User: The target is glutathione S-transferase from Pseudomonadota: MREIVTFLELYLELTVRELYPEAFFGGKVSDNVKERQLKLLTRYIPAFARLAKFSPYIAGDTFTLADCAAAVHLPLVSSCTKIIYGKDLLADLPVKDYLKTLSERPSVQKVNADRKANTELMLSRNK

The starting nanobody, numbered sequentially along its chain, is: EVQLVESGGGVVQPGGSLRLSCVASRIEIFFEPMAWYRQTPGNQRDWLATILTFGSPGYADSVKGRFTVSRDNAKNTVYLQMNSLRPEDTALYYCRDLDNDYWGQGTLVTVSS

The two are predicted to dock like this:
Amino acid sequence: MREIVTFLELYLELTVRELYPEAFFGGKVSDNVKERQLKLLTRYIPAFARLAKFSPYIAGDTFTLADCAAAVHLPLVSSCTKIIYGKDLLADLPVKDYLKTLSERPSVQKVNADRKANTELMLSRNK
Amino acid sequence: EVQLVESGGGVVQPGGSLRLSCVASRIEIFFEPMAWYRQTPGNQRDWLATILTFGSPGYADSVKGRFTVSRDNAKNTVYLQMNSLRPEDTALYYCRDLDNDYWGQGTLVTVSS
Repeated sequence: MREIVTFLELYLELTVRELYPEAFFGGKVSDNVKERQLKLLTRYIPAFARLAKFSPYIAGDTFTLADCAAAVHLPLVSSCTKIIYGKDLLADLPVKDYLKTLSERPSVQKVNADRKANTELMLSRNK
Repeated sequence: EVQLVESGGGVVQPGGSLRLSCVASRIEIFFEPMAWYRQTPGNQRDWLATILTFGSPGYADSVKGRFTVSRDNAKNTVYLQMNSLRPEDTALYYCRDLDNDYWGQGTLVTVSS
């Protein structure tokens, strides 16, 4: 499970983060960066698919901290790749159904609430 | 067919506040990055704010600190809280589903004395 968290953060999220300005925040990203990140994701997503179980949780039959990390990062990878490349590079994995199942758990709802509150605190400090 | 319907626009004095709503139908917005844009006549739509699947919002510099985007997944609704409104905020306001490139029809906000 620590391997899955590391992979989500260092291989998936870090790679797509370079695309966020154009995908989500009204900016532009160079075609060079888009091409480079696509090549990386084409290698990384199949590797992630071999680590992830989705049975029904990311590491197996038990909910773990890896599911909390997946709940944060997988939606961003899915949306970002769909917006930038015209297709969701996670589409062959059962990510959408998995995230729906997770969203009903109190621990996932708390992570979302804590992230939202921290973002609001950071914004208020910058006023 | 997927629909996004904005509401909450109106006429308000400078310094006032409005809260816009965007209700989605035939799509669950829980998994969707949602954004607000605005448009004045003759201009392109300007990006204002984006809220990501788990509530990590971002803002254009022109509205940062004054506007707050939020969502209520149970109501399938995205909100834009607009405070300290200025005459230059007068525009047609749209919500957008970034994944699928769906747009609402817009709601008009007029800031004038």

Advisor: All structures here, and whether each change helps or harms binding, are computed predictions that no measurement has confirmed.

User: What does D99L do? The binder's D99, in CDR3, hydrogen-bonds to the target's S79.

Advisor: Predicted affinity rises, and this mutant becomes the baseline. Leucine rests against the target's S79 and K82, while the binder's N100 loses its hydrogen bond to K82. Nonpolar contact seems to suit this spot, perhaps because burying a carboxylate costs more than its hydrogen bond repays.

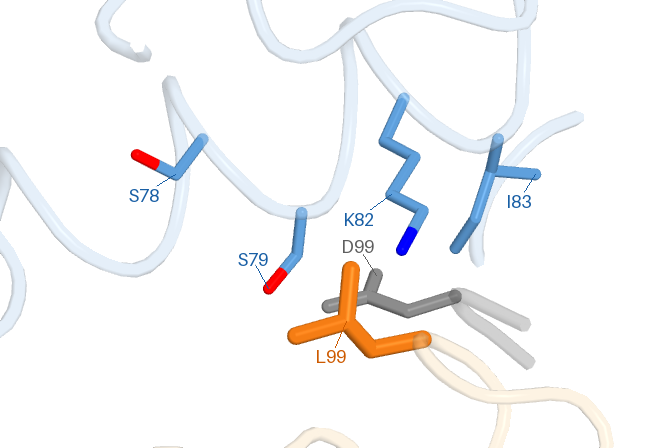
D99L, with the old side chain gray, the new one orange and the target's S78, S79, K82 and I83 blue. Dashes in these pictures mark polar contacts in a single prediction; the text follows the consensus of the predictions, so the two can differ.

User: What about F54T? This CDR2 ring touches the target's A71, V72, V111 and N112.

Advisor: It ranks worse. Threonine reaches only V72, and the binder's framework loses contacts with the target's L123 and K116. In this pose, the smaller side chain probably leaves too much surface uncovered.

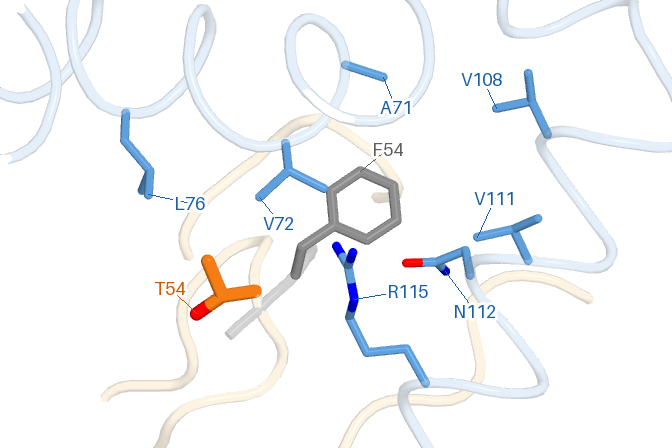
F54T near the target's A71, V72, V111 and N112.

User: And E28D/S56E? In the baseline, E28 in CDR1 has no stable contact, and S56 in CDR2 just grazes the target's F25.

Advisor: The modelled interaction gets stronger, so both mutations are carried forward. The pose shifts, yet D28 remains unengaged and E56 still only grazes F25. The contacts don't explain the gain, and neither mutation can be credited alone.

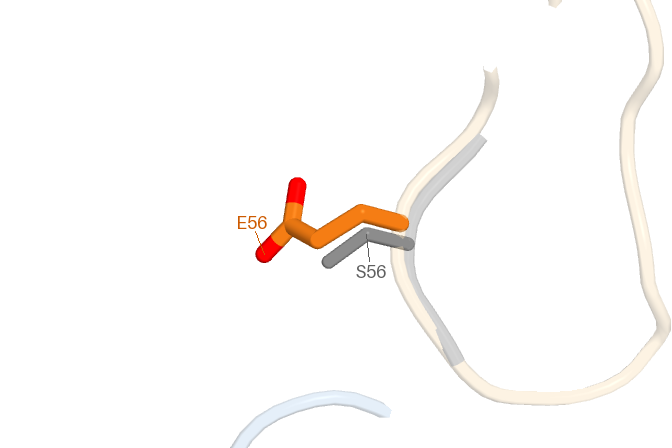
S56E, with no target residue close enough to be drawn.

User: How does L52Y fare? This CDR2 leucine lies against the target's F24 and L76.

Advisor: The mutant is far less likely to bind, by the model, and cannot be placed reliably on the target. A bulky ring with a polar hydroxyl may not fit between those hydrophobic side chains.

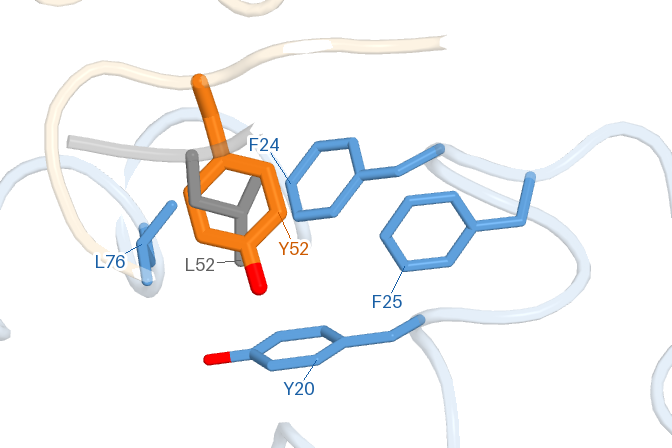
L52Y beside the target's Y20, F24, F25 and L76.

User: Next is F30Q/G58V. F30 in CDR1 touches the target's S103, V108 and N112, while G58 in CDR2 brushes its F25.

Advisor: Predicted affinity falls sharply. Valine now meets F25, but glutamine only skims S103, and in the shifted pose the binder's F31 leaves the target's A71 and P75. Either lost hydrophobic contact at position 30 or added bulk at 58 could be responsible.

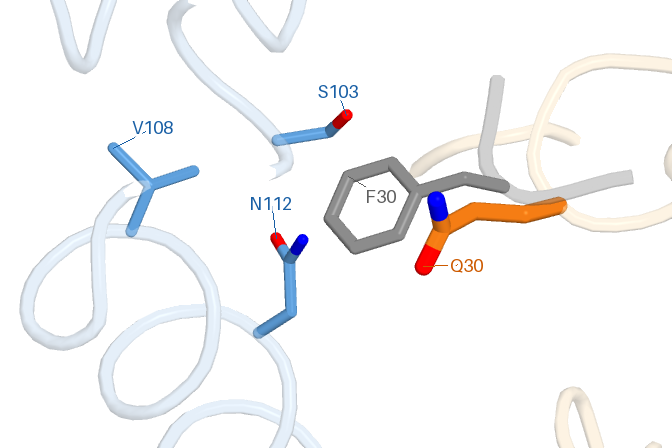
F30Q among the target's S103, V108 and N112.

User: What happens with P33D/L98G? P33 in CDR1 and L98 in CDR3 both touch the target's F24, and P33 also meets its S79.

Advisor: This ranks far worse, with no dependable pose. The pair puts a charge beside F24 and removes a leucine from it, plausibly dismantling the hydrophobic cover around that ring.

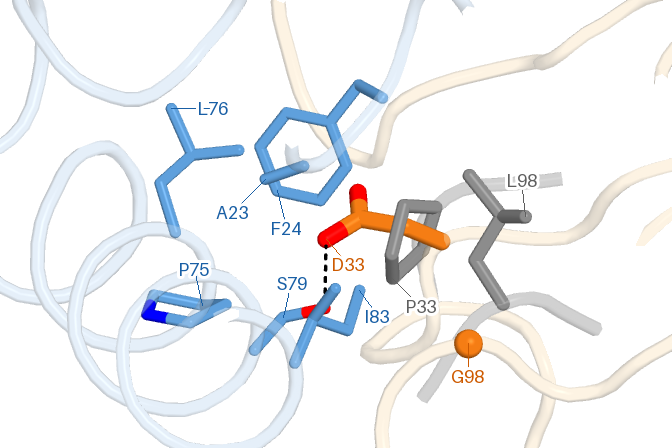
P33D/L98G around the target's F24, L76 and S79.

User: And P33L/T50V? P33 has those same contacts. T50, in CDR2, touches the target's F24 and F25 and hydrogen-bonds to the backbone of F24.

Advisor: Binding is predicted to be much weaker, and no trustworthy complex emerges. Valine resembles threonine in shape but cannot make that hydrogen bond, while leucine may crowd the space proline fills. Their effects can't be separated.

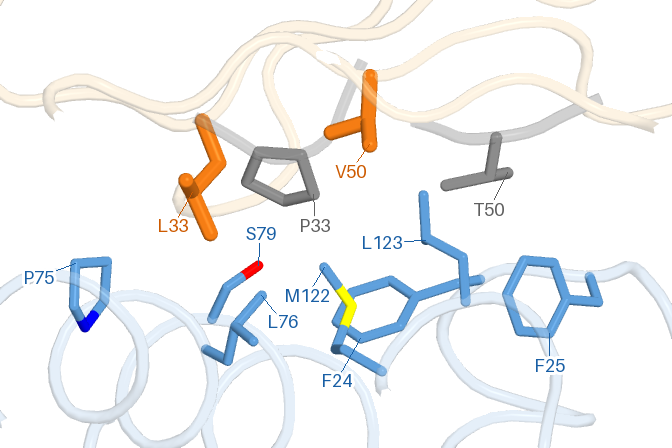
P33L/T50V near the target's F24, F25 and S79.

User: What of F30D/F54Y? F30 contacts the target's S103, V108 and N112, and F54 now touches its A71 and V72.

Advisor: The modelled interaction weakens. The pose moves, leaving aspartate without a lasting partner and tyrosine against the target's V72 and R115. The binder's E56 gains a salt bridge to the target's R17, which apparently does not offset losses such as the contacts of F30.

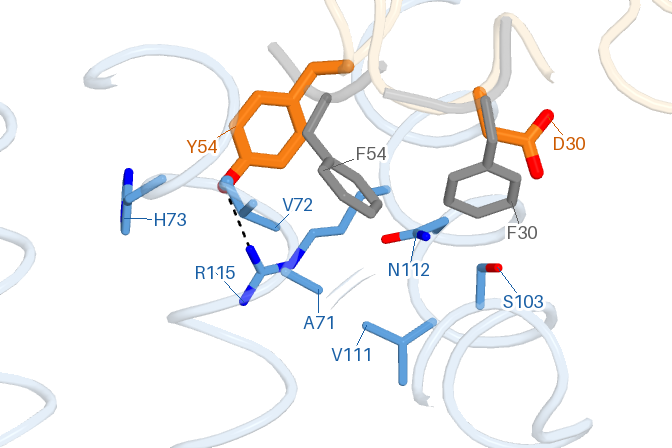
F30D/F54Y with the target's A71, V72, S103, N112 and R115.

User: Consider T50S/G58L. T50 holds the target's F24 backbone and touches F24 and F25, while G58 hardly reaches F25.

Advisor: It ranks far below the baseline, and its placement is uncertain. Serine keeps a hydroxyl but lacks the methyl that may help threonine fit against those rings. Alternatively, leucine at 58 may crowd F25.

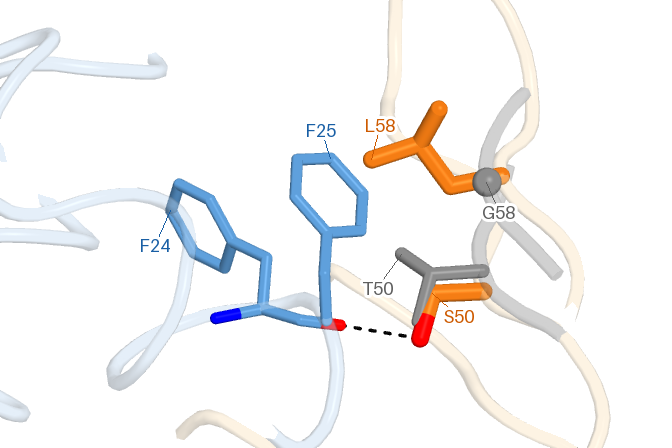
T50S/G58L next to the target's F24 and F25.

User: How about F31D/T53P? F31 in CDR1 sits among the target's A71, P75, L99 and S103, and T53 in CDR2 lightly touches its N112.

Advisor: The mutant is predicted to bind more weakly. In a shifted pose, aspartate finds no steady partner, and proline meets the target's L76, which the binder's L52 releases. A charge probably suits the largely nonpolar site of F31 poorly, though proline may contribute too.

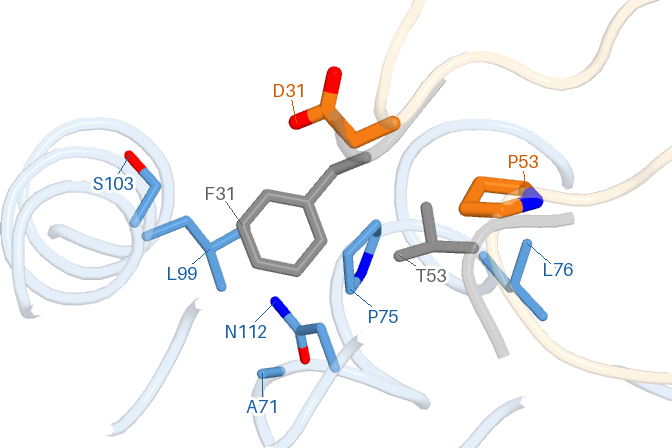
F31D/T53P near the target's A71, P75, L76, L99 and S103.

User: What does E32S/F54T give? E32 in CDR1 has no regular contact, and F54 lies against the target's A71 and V72.

Advisor: It ranks better and becomes the baseline. Serine makes no stable contact, and threonine touches only V72. The pose shifts, however, so the binder's F31 gains the target's L102, P33 gains L76, and L52 gains Y20. That closer hydrophobic fit may explain the result. F54T alone hurt an earlier baseline, so its effect may depend on context, and E32S is never tested alone.

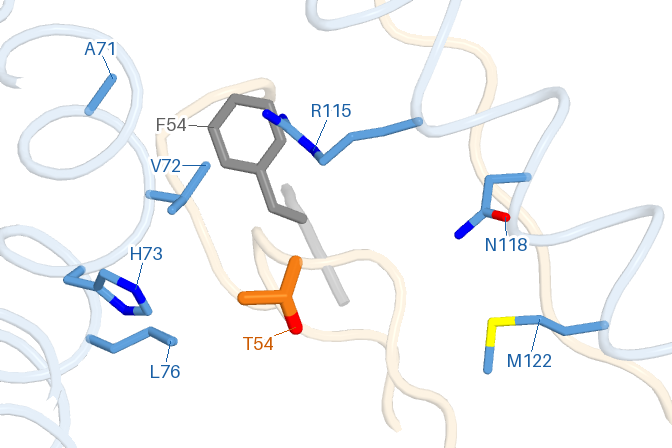
F54T beside the target's A71, V72, H73 and R115.

User: And L52F/L99I? The binder's L52 now touches the target's Y20, F24, F25 and L76, and the binder's L99 touches P75 and S79.

Advisor: Predicted affinity drops steeply. Phenylalanine keeps the same neighbors, and isoleucine trades S79 for L76. But the pose changes, and the binder's F31 loses the target's L99, L102 and S103. The larger ring or the altered branching may lever CDR1 out of place.

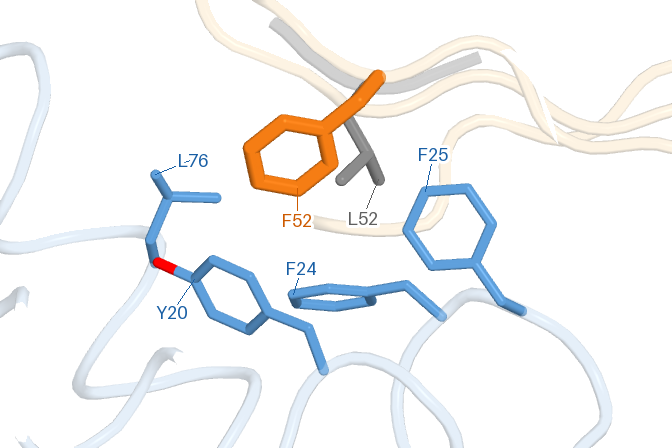
L52F among the target's Y20, F24, F25 and L76, with the old binder laid onto the new pose.

User: What about L52W/L98H? L52 occupies that same cluster, while L98 touches the target's F24 and bonds to its S79 through the backbone.

Advisor: By the model, binding becomes far less likely, with no credible pose. Tryptophan may overfill the site, consistent with the other aromatics at 52, although histidine also brings polarity next to F24.

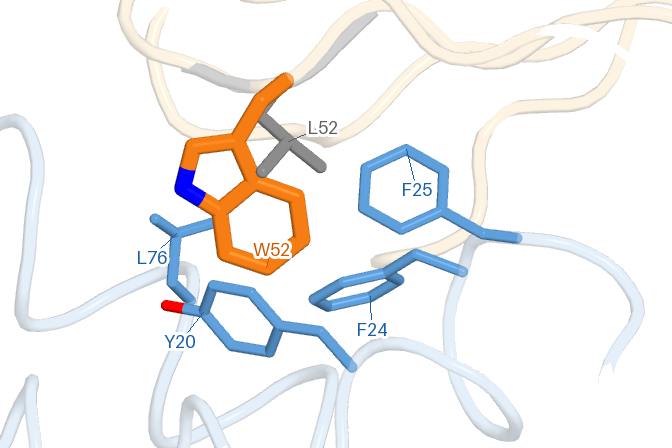
L52W by the target's Y20, F24, F25 and L76, with the mutant laid onto the baseline's pose.

User: Next, F31L/L98S. F31 contacts the target's A71, L99, L102 and S103, and the binder's L98 engages the target's F24 and S79.

Advisor: The modelled interaction gets much weaker. Leucine at 31 retains its neighbors except L102, while serine loses F24 and the backbone hydrogen bond, only brushing S79. Shrinking two hydrophobic side chains likely leaves gaps, most visibly at 98.

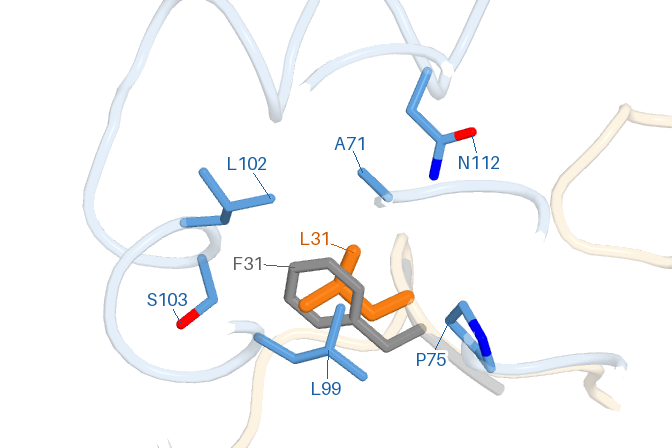
F31L among the target's A71, L99, L102 and S103.

User: How does F30D/T53P do? F30 now rests on the target's N112 and R115. T53 hydrogen-bonds to the target's V72 backbone, and through its own backbone to R115.

Advisor: This one ranks worse. Aspartate scarcely reaches N112 and R115. Proline keeps the R115 bond and touches the target's L76, but has no hydroxyl for V72. The binder's P33 and L52 both lose L76, suggesting a loosened core.

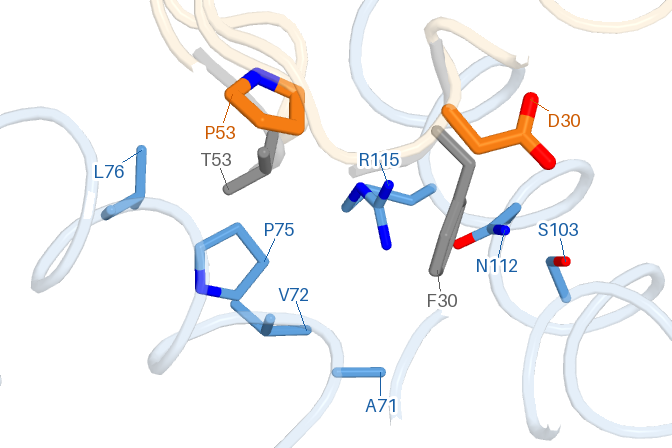
F30D/T53P near the target's V72, L76, N112 and R115.

User: And F30M alone, replacing the ring against the target's N112 and R115?

Advisor: Predicted affinity is about unchanged, and the baseline stays. Methionine settles against the target's S103 and Q109 instead. The position seems not to require a ring, since a flexible nonpolar chain can find other neighbors.

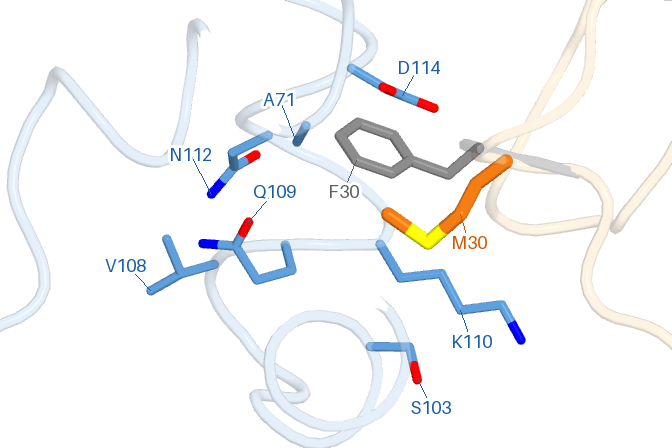
F30M near the target's S103, Q109 and N112.

User: What about L98D/L99V in CDR3? The first leucine engages the target's F24 and S79, the second its P75 and S79.

Advisor: The mutant is predicted to bind far more weakly. Aspartate holds no lasting contact, and valine keeps only S79. Contacts in CDR1 and CDR2 also slip, so these leucines may help seat the other loops.

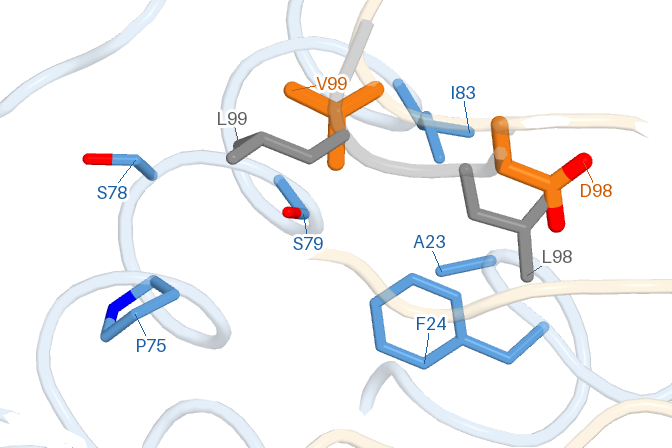
L98D/L99V beside the target's F24, P75 and S79.

User: What does L52V do to the position among the target's Y20, F24, F25 and L76?

Advisor: It ranks far worse. Valine no longer reaches Y20, and the binder's P33 and T53 lose close contact with the target's L76 and V72, respectively. With larger residues also faring badly, the site appears closely matched to leucine's size and shape.

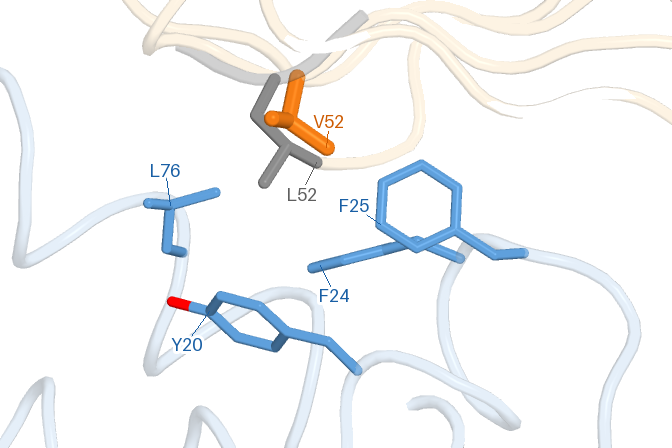
L52V among the target's Y20, F24, F25 and L76.

User: And G58E/L98E? G58 grazes the target's F25, and L98 touches its F24 with a backbone bond to S79.

Advisor: Predicted affinity falls a long way. E58 lies against F25, and E98 preserves both of leucine's interactions, so lost contacts don't explain it. Placing carboxylates against hydrophobic rings probably carries a heavy cost in lost hydration.

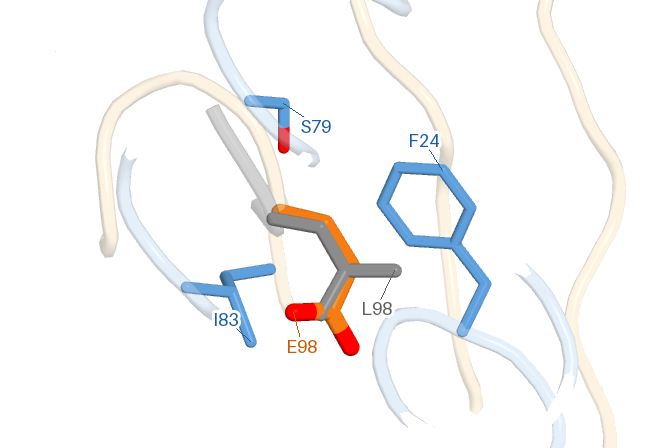
L98E beside the target's F24, S79 and I83.

User: Which design is best overall, and what does this target want?

Advisor: The best carries E28D/E32S/F54T/S56E/D99L and ranks far better than the start, with a confidently predicted interface: EVQLVESGGGVVQPGGSLRLSCVASRIDIFFSPMAWYRQTPGNQRDWLATILTTGEPGYADSVKGRFTVSRDNAKNTVYLQMNSLRPEDTALYYCRDLLNDYWGQGTLVTVSS

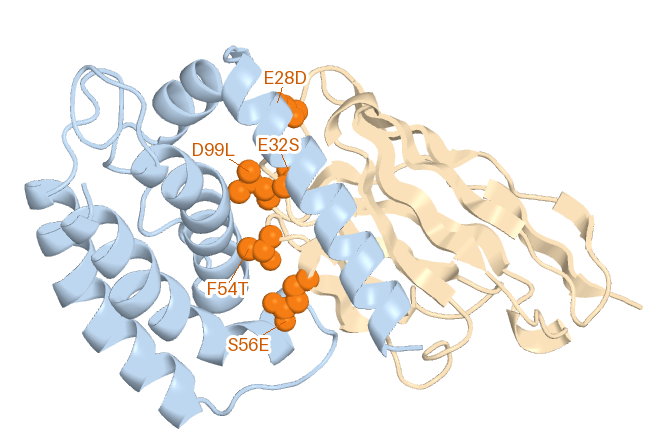
The final complex, with the target pale blue, the binder pale orange and side chains that differ from the start as orange spheres.

The predictions favor a snug hydrophobic fit around the target's Y20, F24, F25 and L76. The clearest preference is leucine at binder position 52, where both valine and tyrosine fail on their own. The binder's P33 and L98 also cover the target's F24, and framework W47 meets its F25 and G26. Leucine beats aspartate at binder position 99, against the target's P75 and S79. The binder's F31 fills a second patch at the target's A71, L99, L102 and S103, while position 30 accepts phenylalanine or methionine.

Polar groups appear useful where they have partners: the binder's T50 and T53 bond to the target's F24 and V72 backbones, and E56 pairs with its R17. The best side chain at binder position 54 seems to depend on the pose.

The predictions argue against resizing the binder's L52, adding bulk at G58, replacing T50 or T53, and putting charged or polar residues at 30, 31, 33 or 98. Apart from position 52, those warnings rest on paired mutations, so the blame on any single position is less certain.